# Fitting a helical minibinder to a cupin surface

The target, a cupin domain-containing protein from Pseudomonadota, offers a site built mostly from strands and loops, where nonpolar side chains lie among charged ones. A binder must cover the greasy surface without stripping water from polar groups that it cannot pair.

Target sequence: MFSQYDPKKVEWRRVTDPSCTAFHVEFDYSLLGYDLPSQRLDMMLRYVNQGHCRRHRHRASTMTLVLEGEQHLDEFQPGGTTKRIVRKAGDYAIAPVDALPHDEWGGENGGTVIYSLHAPDGIIFEYFNEDMTETWTTSIEEFVASWEKGSVYGWQPEAAGRRNVRAGPRPVTGGARNSPGPVRPG

Starting binder, 63 residues in three helices: MTKKEKQKLLFKEISKAYDEFERKGETEENKKELFRKIIEAVAKYMPERADLFDSAFKLFFRR

Structure prediction before any mutation:
Amino acid sequence: MFSQYDPKKVEWRRVTDPSCTAFHVEFDYSLLGYDLPSQRLDMMLRYVNQGHCRRHRHRASTMTLVLEGEQHLDEFQPGGTTKRIVRKAGDYAIAPVDALPHDEWGGENGGTVIYSLHAPDGIIFEYFNEDMTETWTTSIEEFVASWEKGSVYGWQPEAAGRRNVRAGPRPVTGGARNSPGPVRPG
Amino acid sequence: MTKKEKQKLLFKEISKAYDEFERKGETEENKKELFRKIIEAVAKYMPERADLFDSAFKLFFRR
Repeated sequence: MFSQYDPKKVEWRRVTDPSCTAFHVEFDYSLLGYDLPSQRLDMMLRYVNQGHCRRHRHRASTMTLVLEGEQHLDEFQPGGTTKRIVRKAGDYAIAPVDALPHDEWGGENGGTVIYSLHAPDGIIFEYFNEDMTETWTTSIEEFVASWEKGSVYGWQPEAAGRRNVRAGPRPVTGGARNSPGPVRPG
Repeated sequence: MTKKEKQKLLFKEISKAYDEFERKGETEENKKELFRKIIEAVAKYMPERADLFDSAFKLFFRR
């Protein structure tokens, strides 16, 4: 008894960020479920209108399931180059905590992904300004609070507050692995 | 049962599945079993989400 995915059954919220001048920020997201004591969160992202997520890295360990279309990542390497990663419907990945920073979008045709995240310290994403000299973080608790109030997730520095500002990015070794390759959760 | 209580039970089962996966090691078979257990837990506690994961299941397991 299998049914086809129906996007009308998902409570989508649209995010834009006109203040980002490096690229067009636009995507849909939905919090599917969460548990603060265990610091776990399941969510969906849908890439629309050739928009990107804001540049970030996953601080949480992340299982990614591509439900439809494509997920495109430009992953920033320690040496200053980028690595292009493309995941298609049916692909999955499991990435450990503190993945390398990336730009994330759905390519030309868009896509939809499911994320299952575990953040032992409660921090799921770290966002970057354009030259990657400033960062700020977002927690599961912040996502949940925003979602429960009916608000769009606040991921700009103003929404996250000044105390999350950090000096330059710190790439970690062992970045995210593509496709069905194994990833050990942290 | 409230939504919050369902989520607590769901993620307790998800955490248990991950613990088992870590103990058994990262093989393709063990990753498929982990994902199957996650789908089954979602269907049990949050059936309104089950068809989202069912679509991913079809793509992943080719049923």

All structures and outcomes here are computed predictions, not laboratory measurements. Each variant is made from, and compared with, the parent, meaning the best design so far.

## Phe60→Val

The mutation trades a ring on binder helix 3 for a small branched side chain. The starting design has no reliable pose, so Phe60 has no assignable contacts. Phe60→Val is expected to leave affinity about the same. The variant cannot be placed reliably either, and the parent stays.

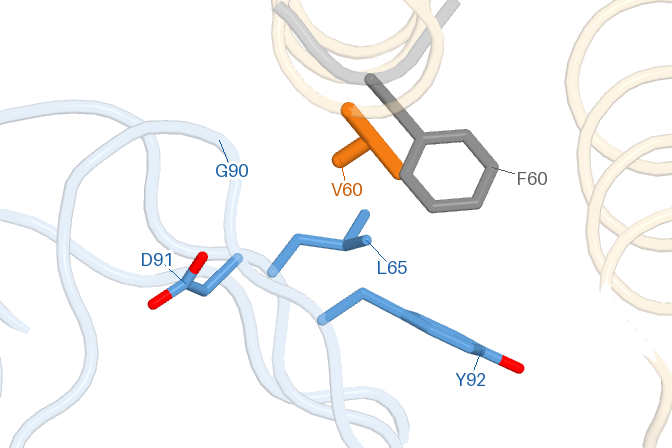
Binder Phe60→Val near target Leu65, Gly90 and Tyr92, with the old side chain gray, the new one orange and target residues blue. Each close-up shows one of several predicted models, with close polar atoms joined by dashes; the discussion ignores those that don't recur across predictions.

## Phe21→Ala

Phe21 on binder helix 1, also without known contacts, is cut back to a methyl group. Predicted binding drops. With neither pose settled, contacts cannot explain the loss, and the mutation is discarded.

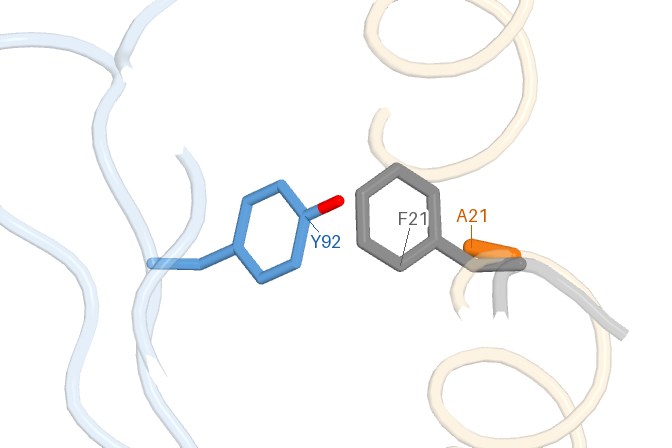
Binder Phe21→Ala near target Tyr92, with the old binder laid onto the new pose.

## Lys31→Tyr + Leu59→Phe

Aromatic rings replace residues on binder helices 2 and 3 whose partners are unknown. The predicted verdict is a loss. The pose remains uncertain, neither mutation can be blamed separately, and the starting design is still the parent.

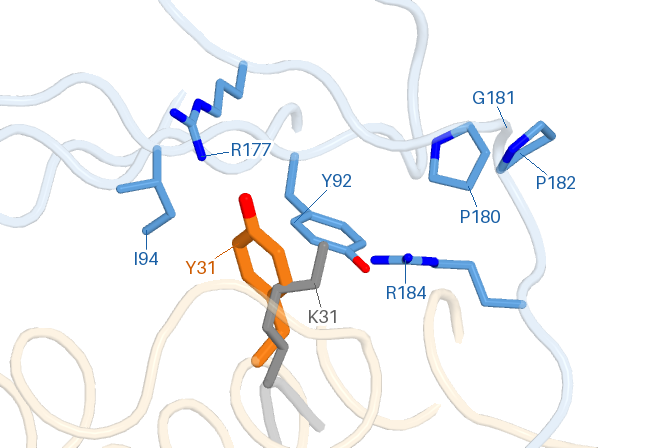
Binder Lys31→Tyr near target Tyr92, Ile94 and Arg177.

## Arg49→Lys + Phe53→Tyr + Phe60→Val

All three mutations fall on helix 3 of the still unplaced binder. Carrying them, the binder is predicted to interact with the target more strongly than the parent does.

A defined pose appears. Binder Lys49 and Tyr53 rest against target Leu32, Tyr53 hydrogen-bonds to target Asp42, and binder Val60 meets target Gly90 and Tyr92. The tyrosine hydroxyl, which phenylalanine lacks, may help fix the helix in place, although no variant isolates it. All three mutations carry forward.

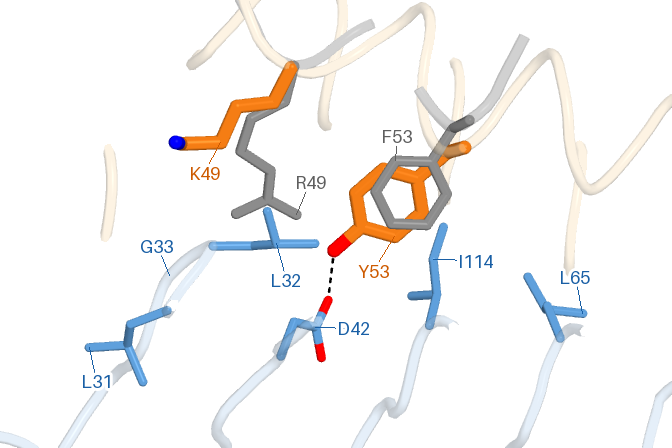
Binder Arg49→Lys + Phe53→Tyr near target Leu32, Asp42 and Ile114.

## Phe11→His

On binder helix 1, Phe11 lies across target Gly33, Tyr34, Asp35, Arg40 and Asp42. Phe11→His leaves a weaker predicted binder, and the pose becomes uncertain again. Despite the charged neighbors, this spot probably suits a nonpolar ring better than a smaller, polar one. Phe11 stays.

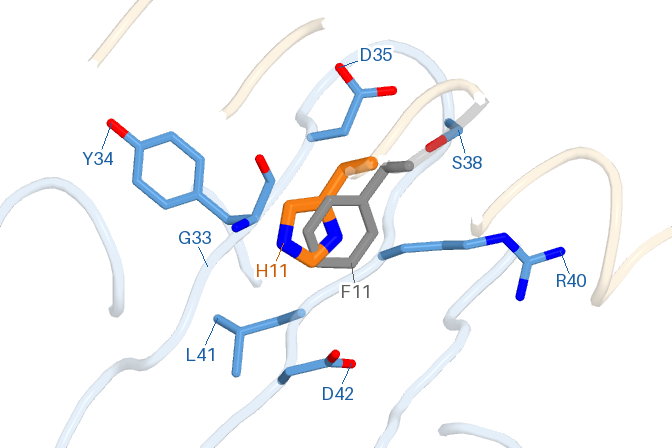
Binder Phe11→His near target Gly33, Tyr34, Asp35 and Asp42.

## Leu59→Arg

Leu59 on binder helix 3 touches target Leu67. Arginine here is expected to leave affinity essentially intact. It keeps that contact and adds a hydrogen bond to the Leu67 backbone, while binder Lys31 reaches target Ile94. The new bond may only repay the cost of partly burying a charge. The parent is unchanged.

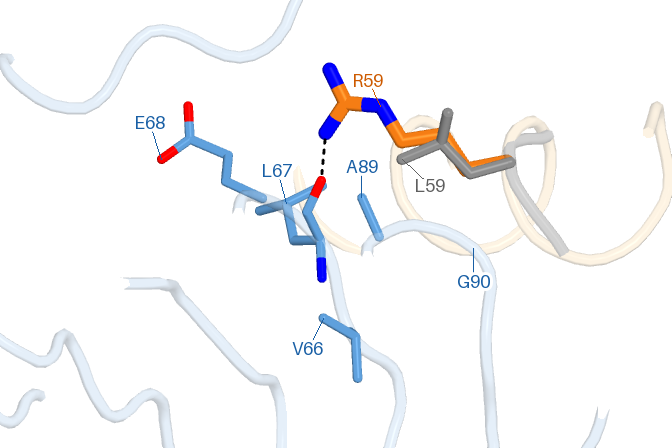
Binder Leu59→Arg near target Val66, Leu67 and Glu68.

## Lys31→Leu

Lys31 on binder helix 2 leans on target Tyr92. With leucine in its place, predicted binding rises sharply.

Leu31 contacts both Tyr92 and Met63 of the target, and the pose shifts. Binder Lys4 gains a salt bridge to target Glu148, and binder Ser15 moves its hydrogen bond from target Arg40 to Ser38. Binder Phe11 exchanges target Asp35 and Arg40 for Leu32. An uncharged side chain likely suits the methionine and aromatic ring better, though the rearrangement may also contribute. This variant becomes the parent.

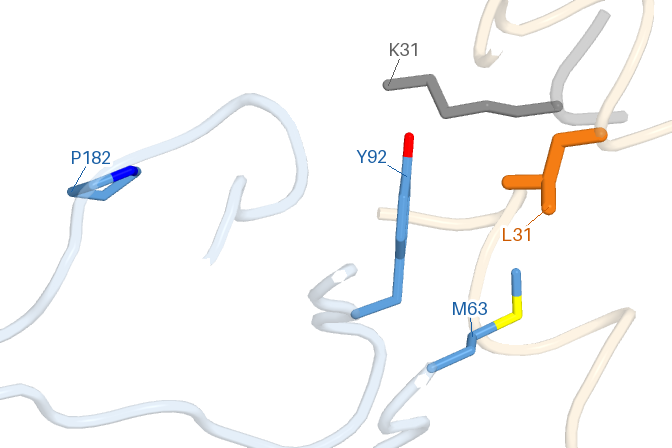
Binder Lys31→Leu near target Met63, Tyr92 and Pro182.

## Ser55→Arg

Ser55 on binder helix 3 sits against target Gln4 and Tyr5 and hydrogen-bonds to the backbone of target Ser3 and Tyr5. The computed verdict on arginine is a large loss.

Arg55 touches target Tyr5 and Leu67 but makes neither backbone bond. Binder Arg63 also loses its bond to the backbone of target Pro180, although binder Tyr53 regains one to target Asp42. A short hydroxyl probably fits close to this loop in a way that a long side chain cannot. Ser55 is retained.

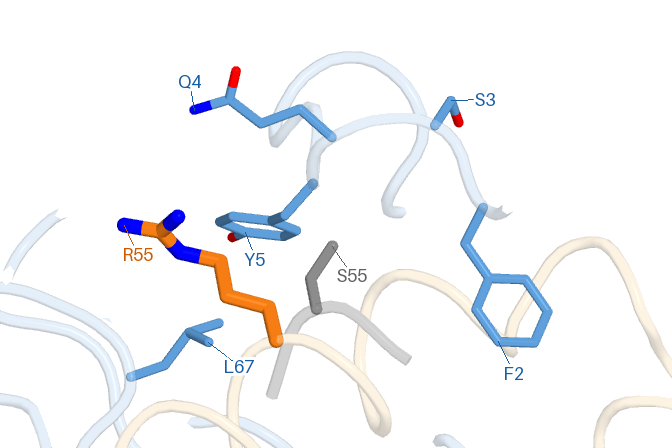
Binder Ser55→Arg near target Ser3, Gln4, Tyr5 and Leu67.

## Glu26→Lys

Glu26, in a binder loop, contacts target Ile94 and forms a salt bridge with target Arg177. With the charge reversed, the modelled interaction is weaker than the parent's. Lys26 still reaches Ile94, but the bridge is gone, as are those from binder Lys4 and Arg63 to target Glu148 and Asp91. Placing a positive charge near Arg177 is a likely cause, and the parent keeps Glu26.

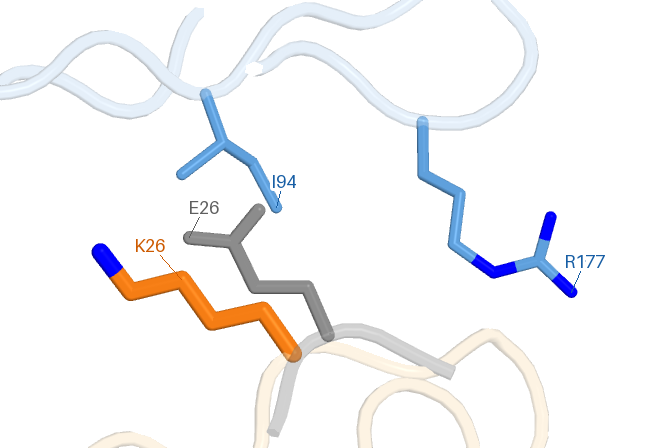
Binder Glu26→Lys near target Ile94 and Arg177.

## Phe11→Ile

In the current parent, binder Phe11 covers target Leu32, Gly33, Tyr34 and Asp42. Phe11→Ile leaves a much weaker predicted binder.

Ile11 loses Leu32 but adds target Asp35 and Arg40. Farther along helix 1, binder Ser15 and Tyr18 lose hydrogen bonds to target Ser38 and Ser116, and binder Phe21 leaves target Met63. Taken with histidine, this suggests that seating the helix takes a side chain both flat and nonpolar. The variant is dropped.

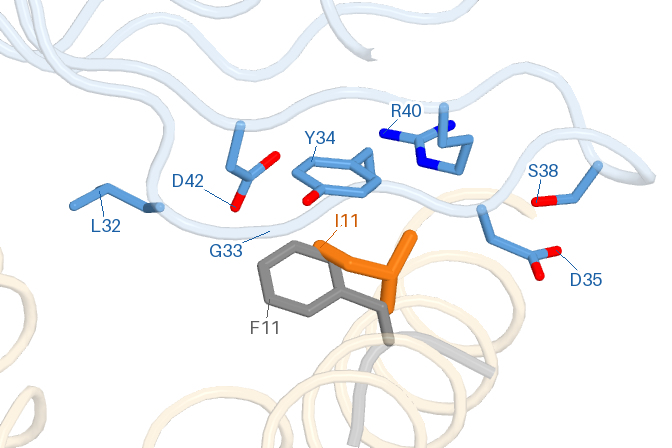
Binder Phe11→Ile near target Leu32, Gly33, Tyr34 and Arg40.

## Phe21→Leu + Leu52→Ile

Binder Phe21 touches target Met63 and Ile94, while Leu52 on helix 3 nestles among target Tyr5, Leu32, Met44 and Ile114. Together, the mutations are expected to raise affinity.

Ile52 keeps the same partners, and Leu21 has no lasting target contact. Helix 1 adjusts: binder Gln7, Phe11 and Ile14 pick up target Tyr34, Asp35 and Arg40, respectively, while the hydrogen bonds to target Ser38 and Ser116 disappear. Isoleucine may fit its pocket better, or leucine may let helix 1 settle; the effects cannot be separated. Both carry forward.

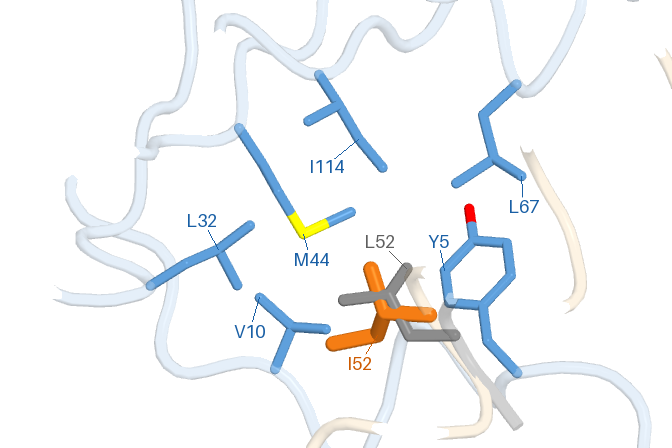
Binder Leu52→Ile among target Tyr5, Leu32, Met44 and Ile114.

## Ile39→Phe + Tyr53→Met

Ile39 on binder helix 2 contacts target Phe2, and binder Tyr53 lies on target Leu32 while bonding to Asp42. Given both mutations, predicted binding falls. Phe39 finds no stable partner, and Met53 only grazes target Ile114. Removing the hydroxyl that pairs with Asp42 plausibly hurts, but so might losing the Phe2 contact. Neither mutation is kept.

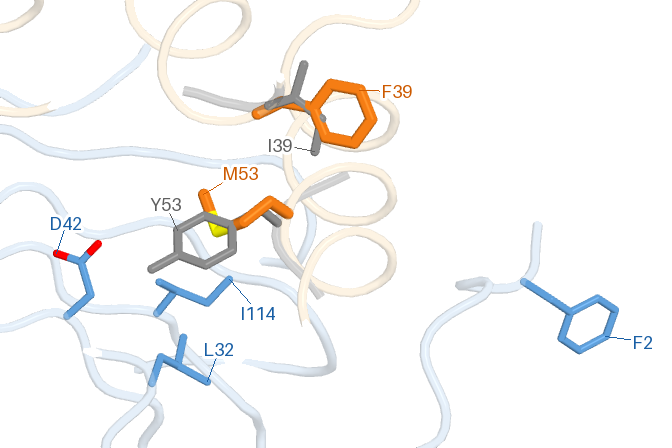
Binder Ile39→Phe + Tyr53→Met near target Phe2, Leu32, Asp42 and Ile114.

## Tyr18→Trp + Leu21→Met + Val60→Phe

Binder Tyr18 touches target Arg40, Met63 and Ser116, binder Leu21 has no regular partner, and binder Val60 meets target Tyr92. The predicted verdict is a large loss.

Trp18 loses Ser116, Met21 remains unengaged, and Phe60 still meets Tyr92. Binder Asp19 and Glu22 gain salt bridges to target Arg40, but binder Phe35 and Ile39 come away from target Leu65 and Phe2. Bulkier rings may disturb packing more than the bridges can offset, though no single mutation is isolated. The parent stands.

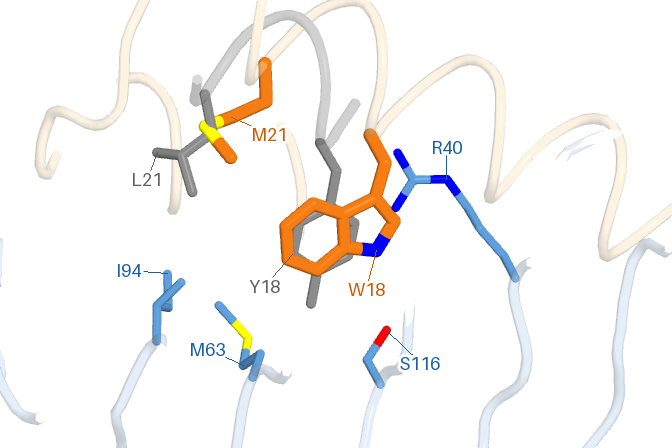
Binder Tyr18→Trp + Leu21→Met near target Arg40, Met63, Ile94 and Ser116.

## Ala43→Trp

Ala43 on binder helix 2 touches target Phe2. Carrying tryptophan, the binder roughly matches the parent in predicted strength. Trp43 makes no persistent target contact, and binder Ile39 and Ala50 lose Phe2, while binder Phe35 gains target Met63. Contacts with this end of the target chain may be fairly dispensable. The mutation is not adopted.

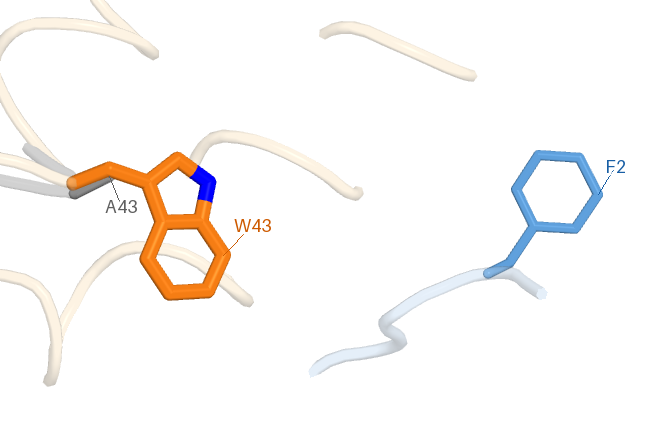
Binder Ala43→Trp near target Phe2.

## Leu31→Tyr + Leu34→Arg + Asp54→Asn

On binder helix 2, Leu31 rests on target Tyr92 and Leu34 brushes target Met63; Asp54 on helix 3 contacts target Phe2. The three mutations leave a far weaker predicted binder.

Tyr31 contacts target Met63 and Ile94 instead of Tyr92, while Arg34 and Asn54 hold no partner. Tyrosine may fit poorly, or arginine may bring charge too near a nonpolar patch. Both variants containing Tyr31 lose, but neither tests it alone. These mutations are discarded.

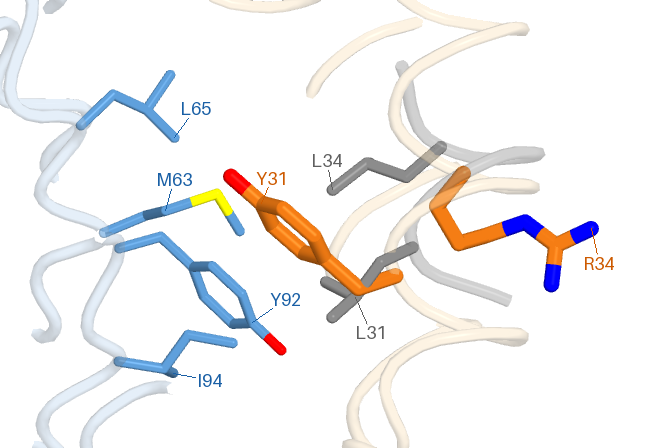
Binder Leu31→Tyr + Leu34→Arg near target Met63, Leu65, Tyr92 and Ile94.

## The resulting design

The best design carries Phe21→Leu + Lys31→Leu + Arg49→Lys + Leu52→Ile + Phe53→Tyr + Phe60→Val. It is predicted to bind far better than the start, with a confidently modelled interface.

Final sequence: MTKKEKQKLLFKEISKAYDELERKGETEENLKELFRKIIEAVAKYMPEKADIYDSAFKLVFRR

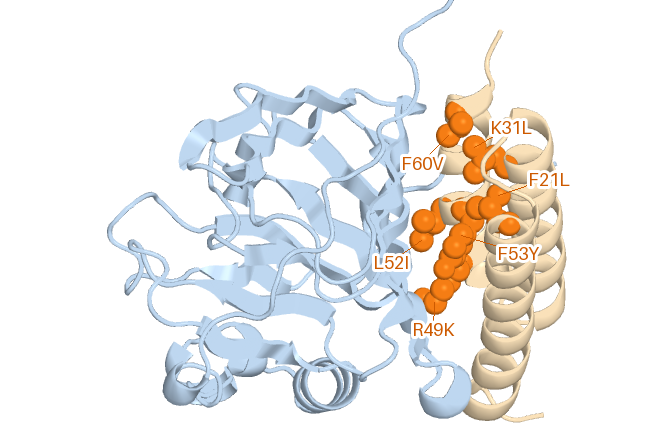
The whole final complex, with the target pale blue, the binder pale orange and side chains that differ from the start as orange spheres.

## What this target wants

The predictions favor nonpolar side chains fitted to the target's strands. The clearest cases are phenylalanine at binder position 11, over target Gly33 and Tyr34, and leucine at binder position 31, against target Tyr92. Binder Ile52, in the pocket by target Met44 and Ile114, and binder Val60, beside Tyr92, extend this surface, although their gains come only in combinations.

They also favor well-matched polar groups: small binder Ser55 against the backbone of target Tyr5, acidic binder Glu26 facing target Arg177 and, less directly tested, binder Tyr53 bonded to target Asp42.

In the binder, the predictions argue against histidine or isoleucine at 11, arginine at 55 and lysine at 26, and more tentatively against added bulk at 18 and 31. Positions 43 and 59 each tolerate a larger residue without benefit. An extra hydrogen bond or salt bridge does not ensure better predicted binding, particularly when nonpolar packing is lost elsewhere.